# An antibody against a DUF721 protein

A phenylalanine on one of the target's helices lies between the two chains of an antibody Fv, touched by loops from both. The target is a DUF721 domain-containing protein from Bacteroidales.

Target sequence: MSRVARKTAVSLSEAIQEYLKVAKLSAGLNTQRIFAAWDAASGAGRYTVRRFFRDGRLYITVDSSVVRSQLSFQRDVLIEKINALLAQDELFTRDDARVGIVKELILK

Starting antibody: VH: QVQLVQSGAEVKKPGASVKVSCKASGYTFTKYIINWMRQAPGQGLEWMGWISPEDGHTTYADKFQGRVTFTLDTSISTAYMELSRLRSDDTAVYYCARALDDNSFALDYWGQGTLVTVSS VL: DVVMTQSPLSLPVTLGQPASISCRSSQSLVDSNGKNILHWYLQKPGQSPQLLIYLASNRASGVPDRFSGSGSGTDFTLKISRVEAEDVGVYYCMQAFQLQSTFGQGTKLEIK

Here is the predicted structure of the unmutated complex.
Amino acid sequence: MSRVARKTAVSLSEAIQEYLKVAKLSAGLNTQRIFAAWDAASGAGRYTVRRFFRDGRLYITVDSSVVRSQLSFQRDVLIEKINALLAQDELFTRDDARVGIVKELILK
Amino acid sequence: QVQLVQSGAEVKKPGASVKVSCKASGYTFTKYIINWMRQAPGQGLEWMGWISPEDGHTTYADKFQGRVTFTLDTSISTAYMELSRLRSDDTAVYYCARALDDNSFALDYWGQGTLVTVSS
Amino acid sequence: DVVMTQSPLSLPVTLGQPASISCRSSQSLVDSNGKNILHWYLQKPGQSPQLLIYLASNRASGVPDRFSGSGSGTDFTLKISRVEAEDVGVYYCMQAFQLQSTFGQGTKLEIK
């Protein structure tokens, strides 16, 4: 165990880089909360092969066309449930809790 | 003349397993998913899950997850349901039924039912 | 899971009179194309269930036109315009909207 005892002023560049690192970690944690909300809302986590989220779109790949067909009935309801779960998720960081995070569900 | 014919009645002791068969005829077996339901004496219908003969994929009702297994023998157009670690409250008539299509999942043809009695 | 609630649970009806059975879901069953993924079955005494109505309003093959289904979203109704002796049995609604399908408790129709 050892600490650097020296106090140094953080440059503006170093502060910007540290902020960007923290922001990237927060975005990664948010994505994991979105995937957890998918599993909870759908009950289809065990059938989900891939999860991907970008620009308000949640992409879900499932391992069965029959499961995909049945999930497609629920597209609008699942978006609402996911966003409701995220609105109450203390681990999810958001700018405005009243704006839906997932805007579109893409089933593959 | 779509027909689903199930195996005969079974009497089992608690802790045993039972395997019910459902033989399909009159249609292309691999095109329609098979659902399983049960009905305890004097009670309502309870959904247990389904299996797709096309790819063998299964979905189980949460209540039965870990105790029920659906299998197929496509060479004889037959689906099977096996329920393990039987208890007296598993006494019921067990039904297979096919789903009409993946647009509705309506159950258009049902087997005649198989009574499974679990008693000490 | 979606809870399906039927009413009444017991329905005594005079022969030749109309009958109406209600089914309510704990959440909407309408898909993005406007389909209601809700089905009705009849189980006559001593028989397997048989499909009556699928997708809320479509009569299955061989079902008499005195049976009709209506409703959308969370509230659904099965109507029999004139009850006949052969209509005795237990009526079930079923949702297949979720991966976990569920049935209502059943409505026992009997002639009084």

That residue is Phe73, and the site also takes in Tyr47, Ser64, Val66, Gln70 and Gln74. Antibody residues are marked VH or VL and numbered sequentially along each chain; unmarked residues are the target's. Each candidate is compared with the parent, the best design so far. All structures and binding effects here are computed, not measured.

## The light chain beside Phe73

Q: What does leucine in place of VL Phe97, in CDR-L3, do?

A: It is predicted to diminish binding sharply. The original ring rests against Phe73, Gln74 and Val77, and its backbone hydrogen-bonds to Gln74. With leucine, the antibody cannot be placed reliably, suggesting that hydrophobicity alone is insufficient here.

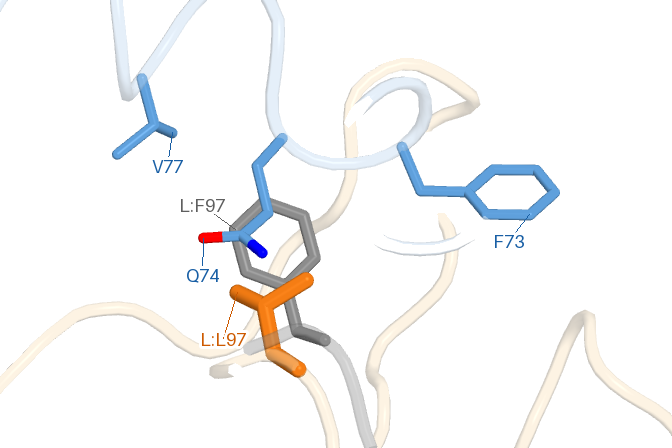
Leucine (orange) in place of VL Phe97 (gray), with target Phe73, Gln74 and Val77 (blue). These views use one predicted model apiece and draw its polar contacts as dashes; the text goes by what most predictions agree on, which may be fewer bonds.

Q: What about isoleucine in place of VL Phe97, with methionine in place of VL Ile37 in CDR-L1?

A: This candidate ranks far worse. Both original residues touch Phe73, and no dependable binding arrangement emerges with their replacements. The missing ring may be responsible, though methionine's effect cannot be separated out.

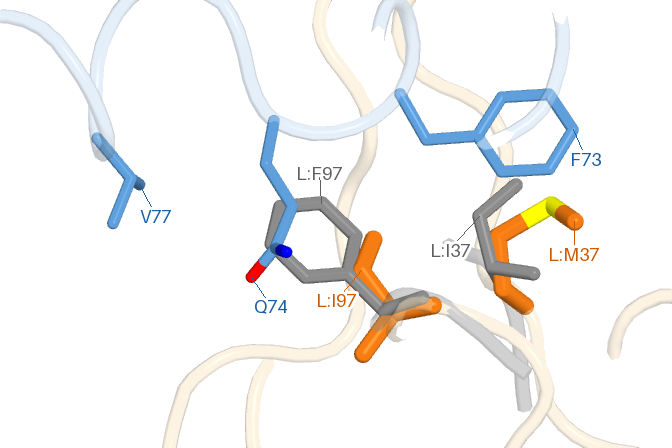
Isoleucine in place of VL Phe97 and methionine in place of VL Ile37, with target Phe73, Gln74 and Val77.

Q: How does threonine in place of VL Phe97 fare?

A: Predicted binding is much weaker, and the complex is again uncertain. Small, polar threonine probably cannot cover the surface from Phe73 to Val77 as a broad ring does.

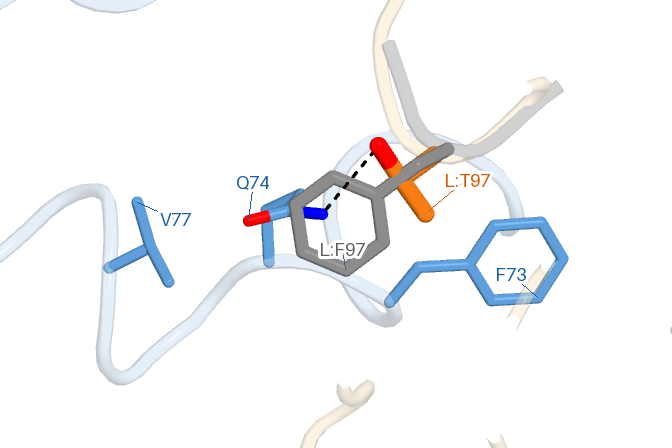
Threonine in place of VL Phe97, with target Phe73, Gln74 and Val77.

## Loops around the site

Q: What follows from serine in place of both VH Leu100, in CDR-H3, and VL Asn36, in CDR-L1?

A: The candidate is far inferior by the score. Neither original residue steadily touches the target, yet the modelled complex becomes unreliable. Contacts do not explain this; one or both residues may support loop shape.

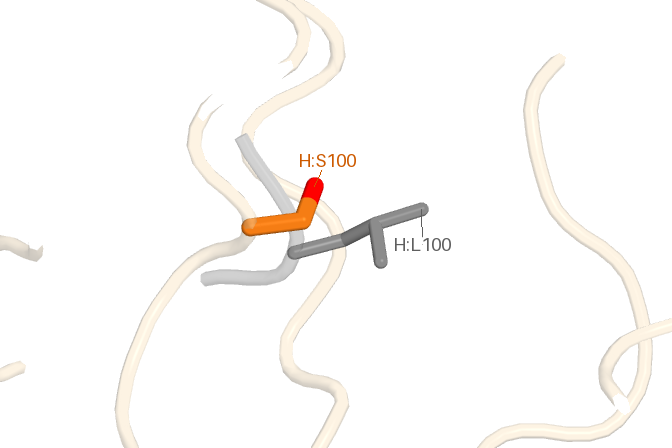
Serine in place of VH Leu100, with no target residue near enough to show.

Q: And leucine in place of VH Ser52, with isoleucine in place of VH His57, both in CDR-H2?

A: Predicted binding is about the same, and the parent is kept. Leucine settles against Val66, which serine only grazed. Isoleucine touches Tyr47 and Ser64, where histidine touched Asp63 and Ser64. The VH Thr58 backbone gains hydrogen bonds to Arg46 and Tyr47, while VH Thr59 trades packing against Tyr47 for a hydrogen bond. New contacts need not bring a net gain.

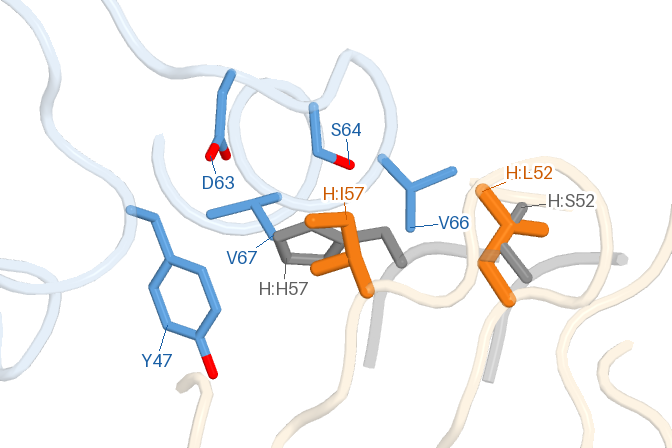
Isoleucine in place of VH His57 and leucine in place of VH Ser52, with target Tyr47, Asp63, Ser64 and Val66.

Q: What happens with proline in place of VH Asn103, in CDR-H3?

A: It ranks far worse. Asparagine only brushes Phe73, but the proline candidate has no trustworthy placement. Proline restricts the backbone and removes its amide hydrogen, which may distort the loop.

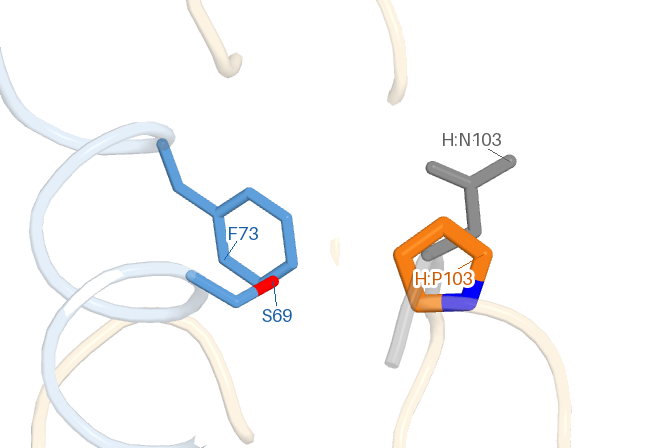
Proline in place of VH Asn103, with target Ser69 and Phe73.

Q: How do leucine in place of VL Asp31, in CDR-L1, and threonine in place of VL Gln98, in CDR-L3, compare?

A: Together they are predicted to diminish binding. Leucine still meets Phe73, and threonine keeps both the Gln74 contact and the backbone hydrogen bond to Gln70. These unchanged contacts leave the decline unexplained.

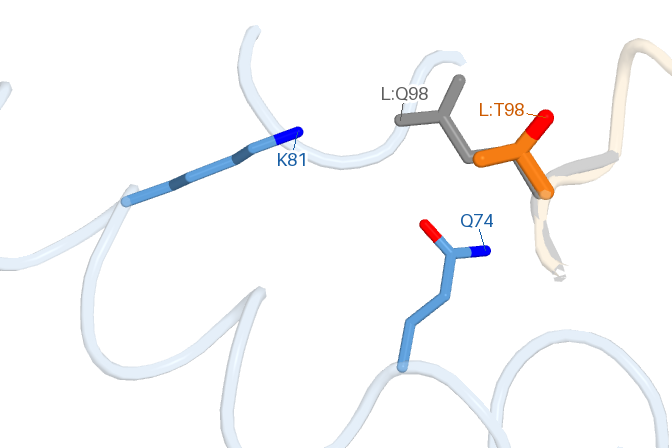
Threonine in place of VL Gln98, with target Gln74 and Lys81.

## Around Val66 and Tyr47

Q: What comes of isoleucine in place of VH Asp102, in CDR-H3, and leucine in place of VL Ser32, in CDR-L1?

A: Predicted binding is weaker. Isoleucine lies against Val66 and Ser69, but a backbone hydrogen bond to Ser69 replaces aspartate's side-chain bond. Leucine leans on Arg75 and Asp76, which serine hardly reached. Elsewhere, VH Thr59 loses its packing with Tyr47, and VL Leu99 with Leu71. Hydrophobic side chains may be poor partners for the serine and charged residues here.

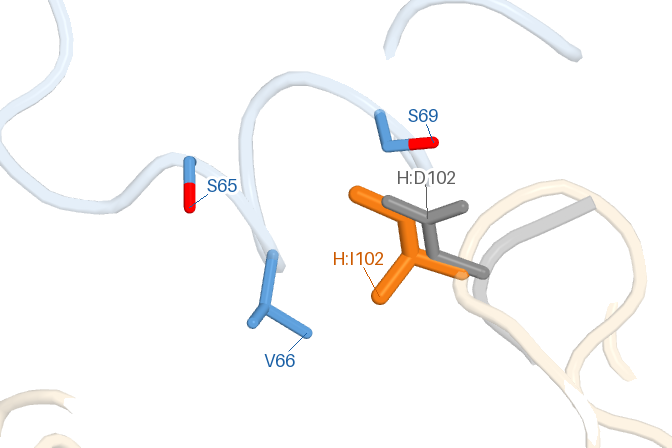
Isoleucine in place of VH Asp102, with target Ser65, Val66 and Ser69.

Q: What does tyrosine in place of VH Ser52 do?

A: It is predicted to boost binding, and this candidate becomes the parent. The ring rests on Val66, which serine scarcely met, although VH Thr59 stops packing against Tyr47. Covering the hydrophobic valine plausibly helps. Leucine also reached it without a net gain, so either ring shape matters or leucine's companion substitution offset a benefit.

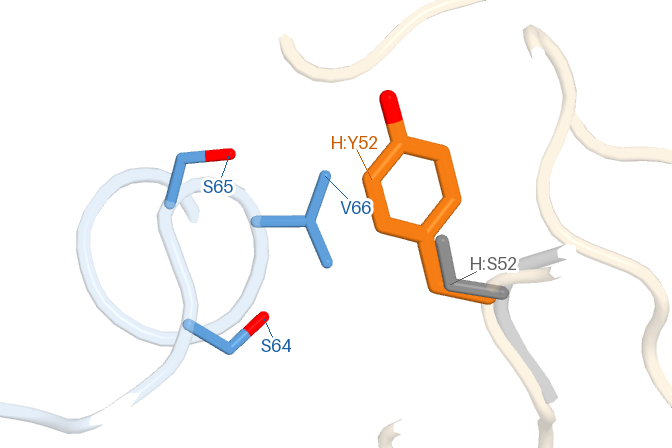
Tyrosine in place of VH Ser52, with target Ser64, Ser65 and Val66.

Q: What about isoleucine in place of VH His57, with tyrosine in place of VL Gln98?

A: The candidate is superior by the score, and both substitutions join VH Tyr52 in the parent. Isoleucine keeps this parent's histidine contacts with Tyr47 and Ser64 but gives up Val67. Tyrosine preserves glutamine's contacts with Gln70 and Gln74. VH Thr59 and the VH Thr58 backbone gain hydrogen bonds to Tyr47, and VL Lys35 reaches Phe73. Those bonds also accompanied VH Ile57 earlier, so it may help position CDR-H2, but neither substitution can be credited alone.

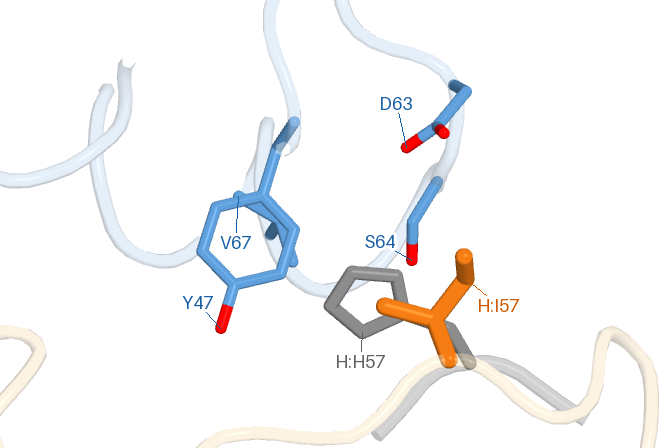
Isoleucine in place of VH His57, with target Tyr47, Asp63, Ser64 and Val67.

## CDR-H3 and the aromatic cluster

Q: How does asparagine in place of VH Ser104 fare?

A: It ranks far worse. Either side chain merely skims Phe73, but VH Asp55 in CDR-H2 loses a hydrogen bond to Ser64. The larger residue may shift how the antibody sits; its own contacts offer no explanation.

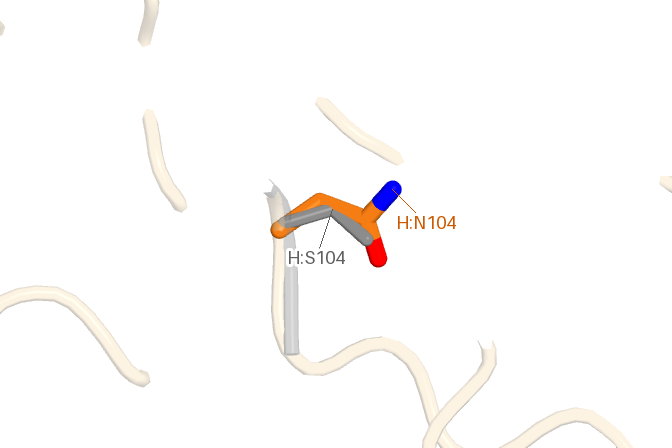
Asparagine in place of VH Ser104, with no target residue near enough to show.

Q: What follows from histidine in place of VH Phe105 and glutamate in place of VL Phe97?

A: Predicted binding is much weaker, with no reliable arrangement to inspect. In the parent, VH Phe105 touches Val66 and Gln70, and both rings meet Phe73. Adding polarity and charge probably disrupts this aromatic cluster, though histidine's share is unknown.

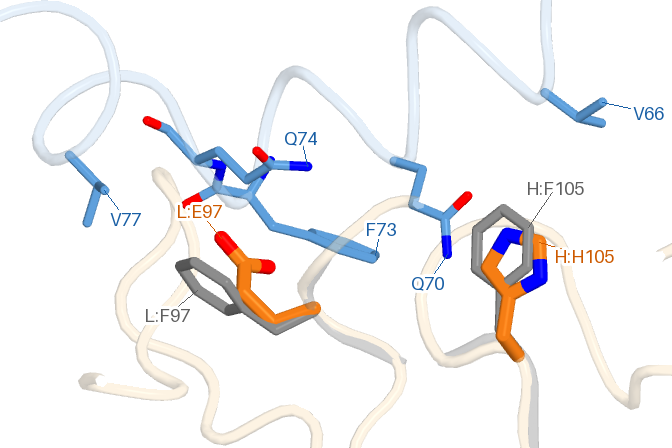
Glutamate in place of VL Phe97 and histidine in place of VH Phe105, overlaid on the parent's pose, with target Val66, Gln70, Phe73, Gln74 and Val77.

## CDR-H2 and CDR-L3 near Tyr47

Q: And glutamine in place of VH Ile57, with leucine in place of VL Tyr98?

A: This candidate is far inferior by the score. The parent's isoleucine meets Tyr47 and Ser64, and its tyrosine lies against Gln74, but the new complex is too uncertain for comparison. Losing either the compact hydrophobic group or the ring could matter.

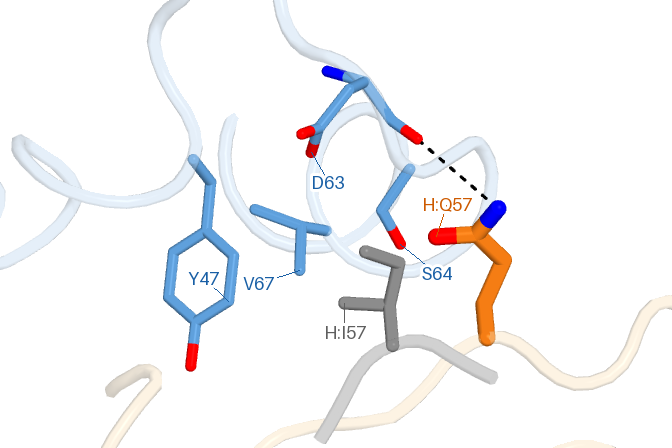
Glutamine in place of VH Ile57, with target Tyr47, Asp63, Ser64 and Val67.

Q: What happens with asparagine in place of VL Tyr98 and glutamate in place of VL Leu99?

A: The pair is predicted to diminish binding greatly, leaving the antibody's position unresolved. VL Leu99 normally nestles among Ala44, Tyr47, Gln70 and Leu71. Burying a charge in that largely hydrophobic patch is probably costly, and removing the neighboring ring may contribute.

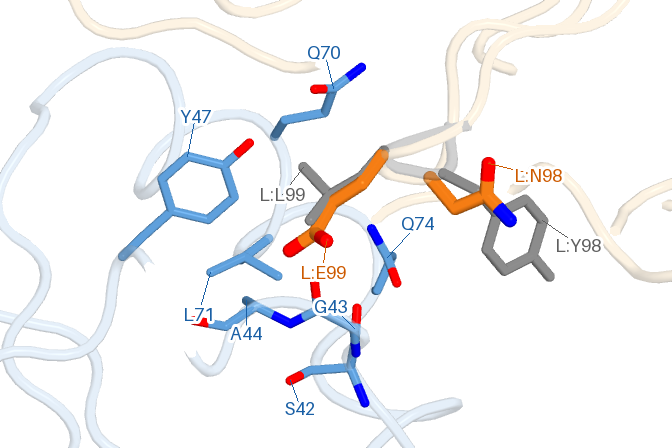
Glutamate in place of VL Leu99 and asparagine in place of VL Tyr98, overlaid on the parent's pose, with target Ala44, Tyr47, Gln70, Leu71 and Gln74.

## Across the site to Phe73

Q: How do leucine in place of VH Ile57 and valine in place of VL Ile37 compare?

A: They rank far worse. Leucine keeps Ser64 but touches Asp63 instead of Tyr47, valine still meets Phe73, and VH Asp55 loses its bond to Ser64. All these swapped side chains are hydrophobic, so branching or length seems to matter at one or both positions.

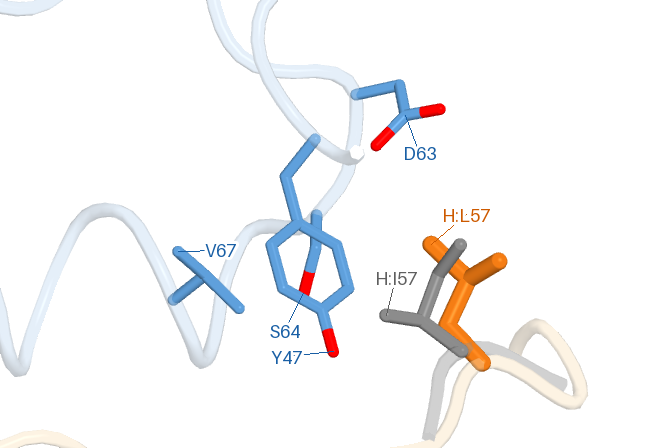
Leucine in place of VH Ile57, with target Tyr47, Asp63, Ser64 and Val67.

Q: What comes of leucine in place of VH Ile33, in CDR-H1, and glutamine in place of VL Ile37?

A: Predicted binding is far weaker. Leucine retains Val66, but glutamine loses steady contact with Phe73. VH Phe105 also leaves Phe73, and VH Asp102 releases Ser69. New Phe73 contacts, packing from VH Asn103 and hydrogen bonds from VL Ser32, apparently cannot compensate.

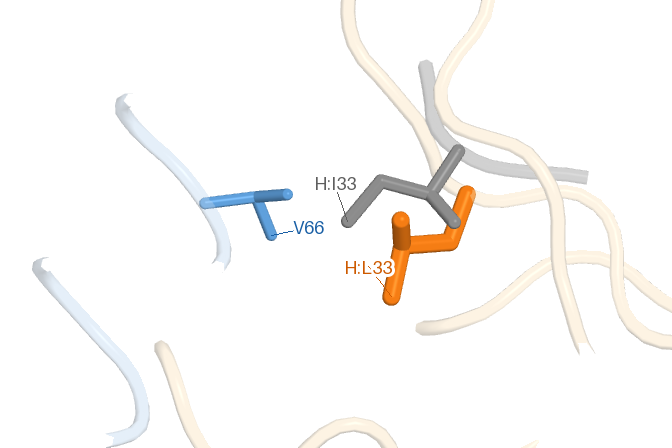
Leucine in place of VH Ile33, with target Val66.

Q: What about leucine in place of VH Thr59 and phenylalanine in place of VH Asn103?

A: The candidate is inferior by the score. Leucine exchanges threonine's hydrogen bond to Tyr47 for packing. The new ring presses against Phe73, which asparagine only brushed, while VH Phe105 and VL Lys35 lose it, perhaps displaced. The VH Asp55 bond to Ser64 also goes, though backbone bonds form from VH Asp102 to Ser69 and VL Ser32 to Phe73.

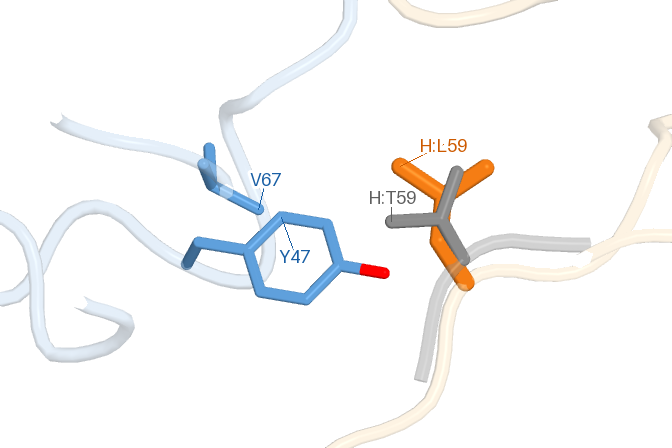
Leucine in place of VH Thr59, with target Tyr47 and Val67.

## The whole interface

The best design carries tyrosine in place of VH Ser52, isoleucine in place of VH His57 and tyrosine in place of VL Gln98. It ranks far better than the starting antibody, and its interface is predicted with confidence.

Final antibody: VH: QVQLVQSGAEVKKPGASVKVSCKASGYTFTKYIINWMRQAPGQGLEWMGWIYPEDGITTYADKFQGRVTFTLDTSISTAYMELSRLRSDDTAVYYCARALDDNSFALDYWGQGTLVTVSS VL: DVVMTQSPLSLPVTLGQPASISCRSSQSLVDSNGKNILHWYLQKPGQSPQLLIYLASNRASGVPDRFSGSGSGTDFTLKISRVEAEDVGVYYCMQAFYLQSTFGQGTKLEIK

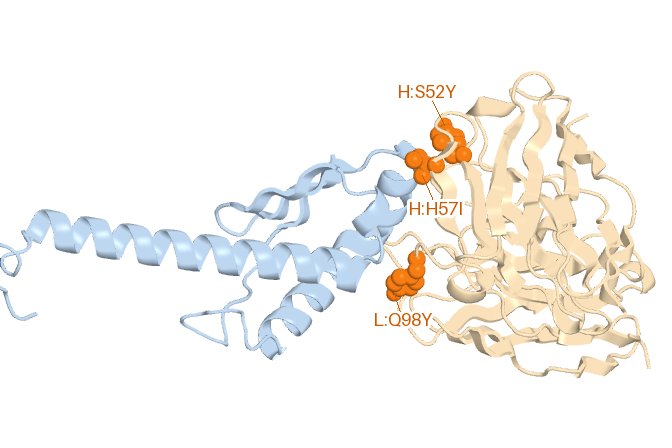
The final complex, with the target pale blue, the antibody pale orange and the substituted side chains as orange spheres.

The predictions favor aromatic and hydrophobic cover for Phe73 from VL Phe97, VH Phe105 and VL Ile37, with the clearest evidence for the ring at VL Phe97. At Val66 they favor VH Tyr52 alongside VH Ile33 and VH Trp50. Near Tyr47 they favor hydrophobic VL Leu99 and branched VH Ile57, the latter in combination with VL Tyr98 against Gln74. The preferred design also keeps hydrogen bonds from VH Asp55 to Ser64, VH Thr59 to Tyr47, VH Asp102 to Ser69, VL Gln27 to Lys81, and the CDR-L3 backbone to Gln70 and Gln74.

They disfavor polar or charged residues in the hydrophobic patches, and hydrophobic substitutions that sacrifice those side-chain hydrogen bonds. They also argue for leaving VH Asn103 and VH Ser104 alone, however little those residues touch the target.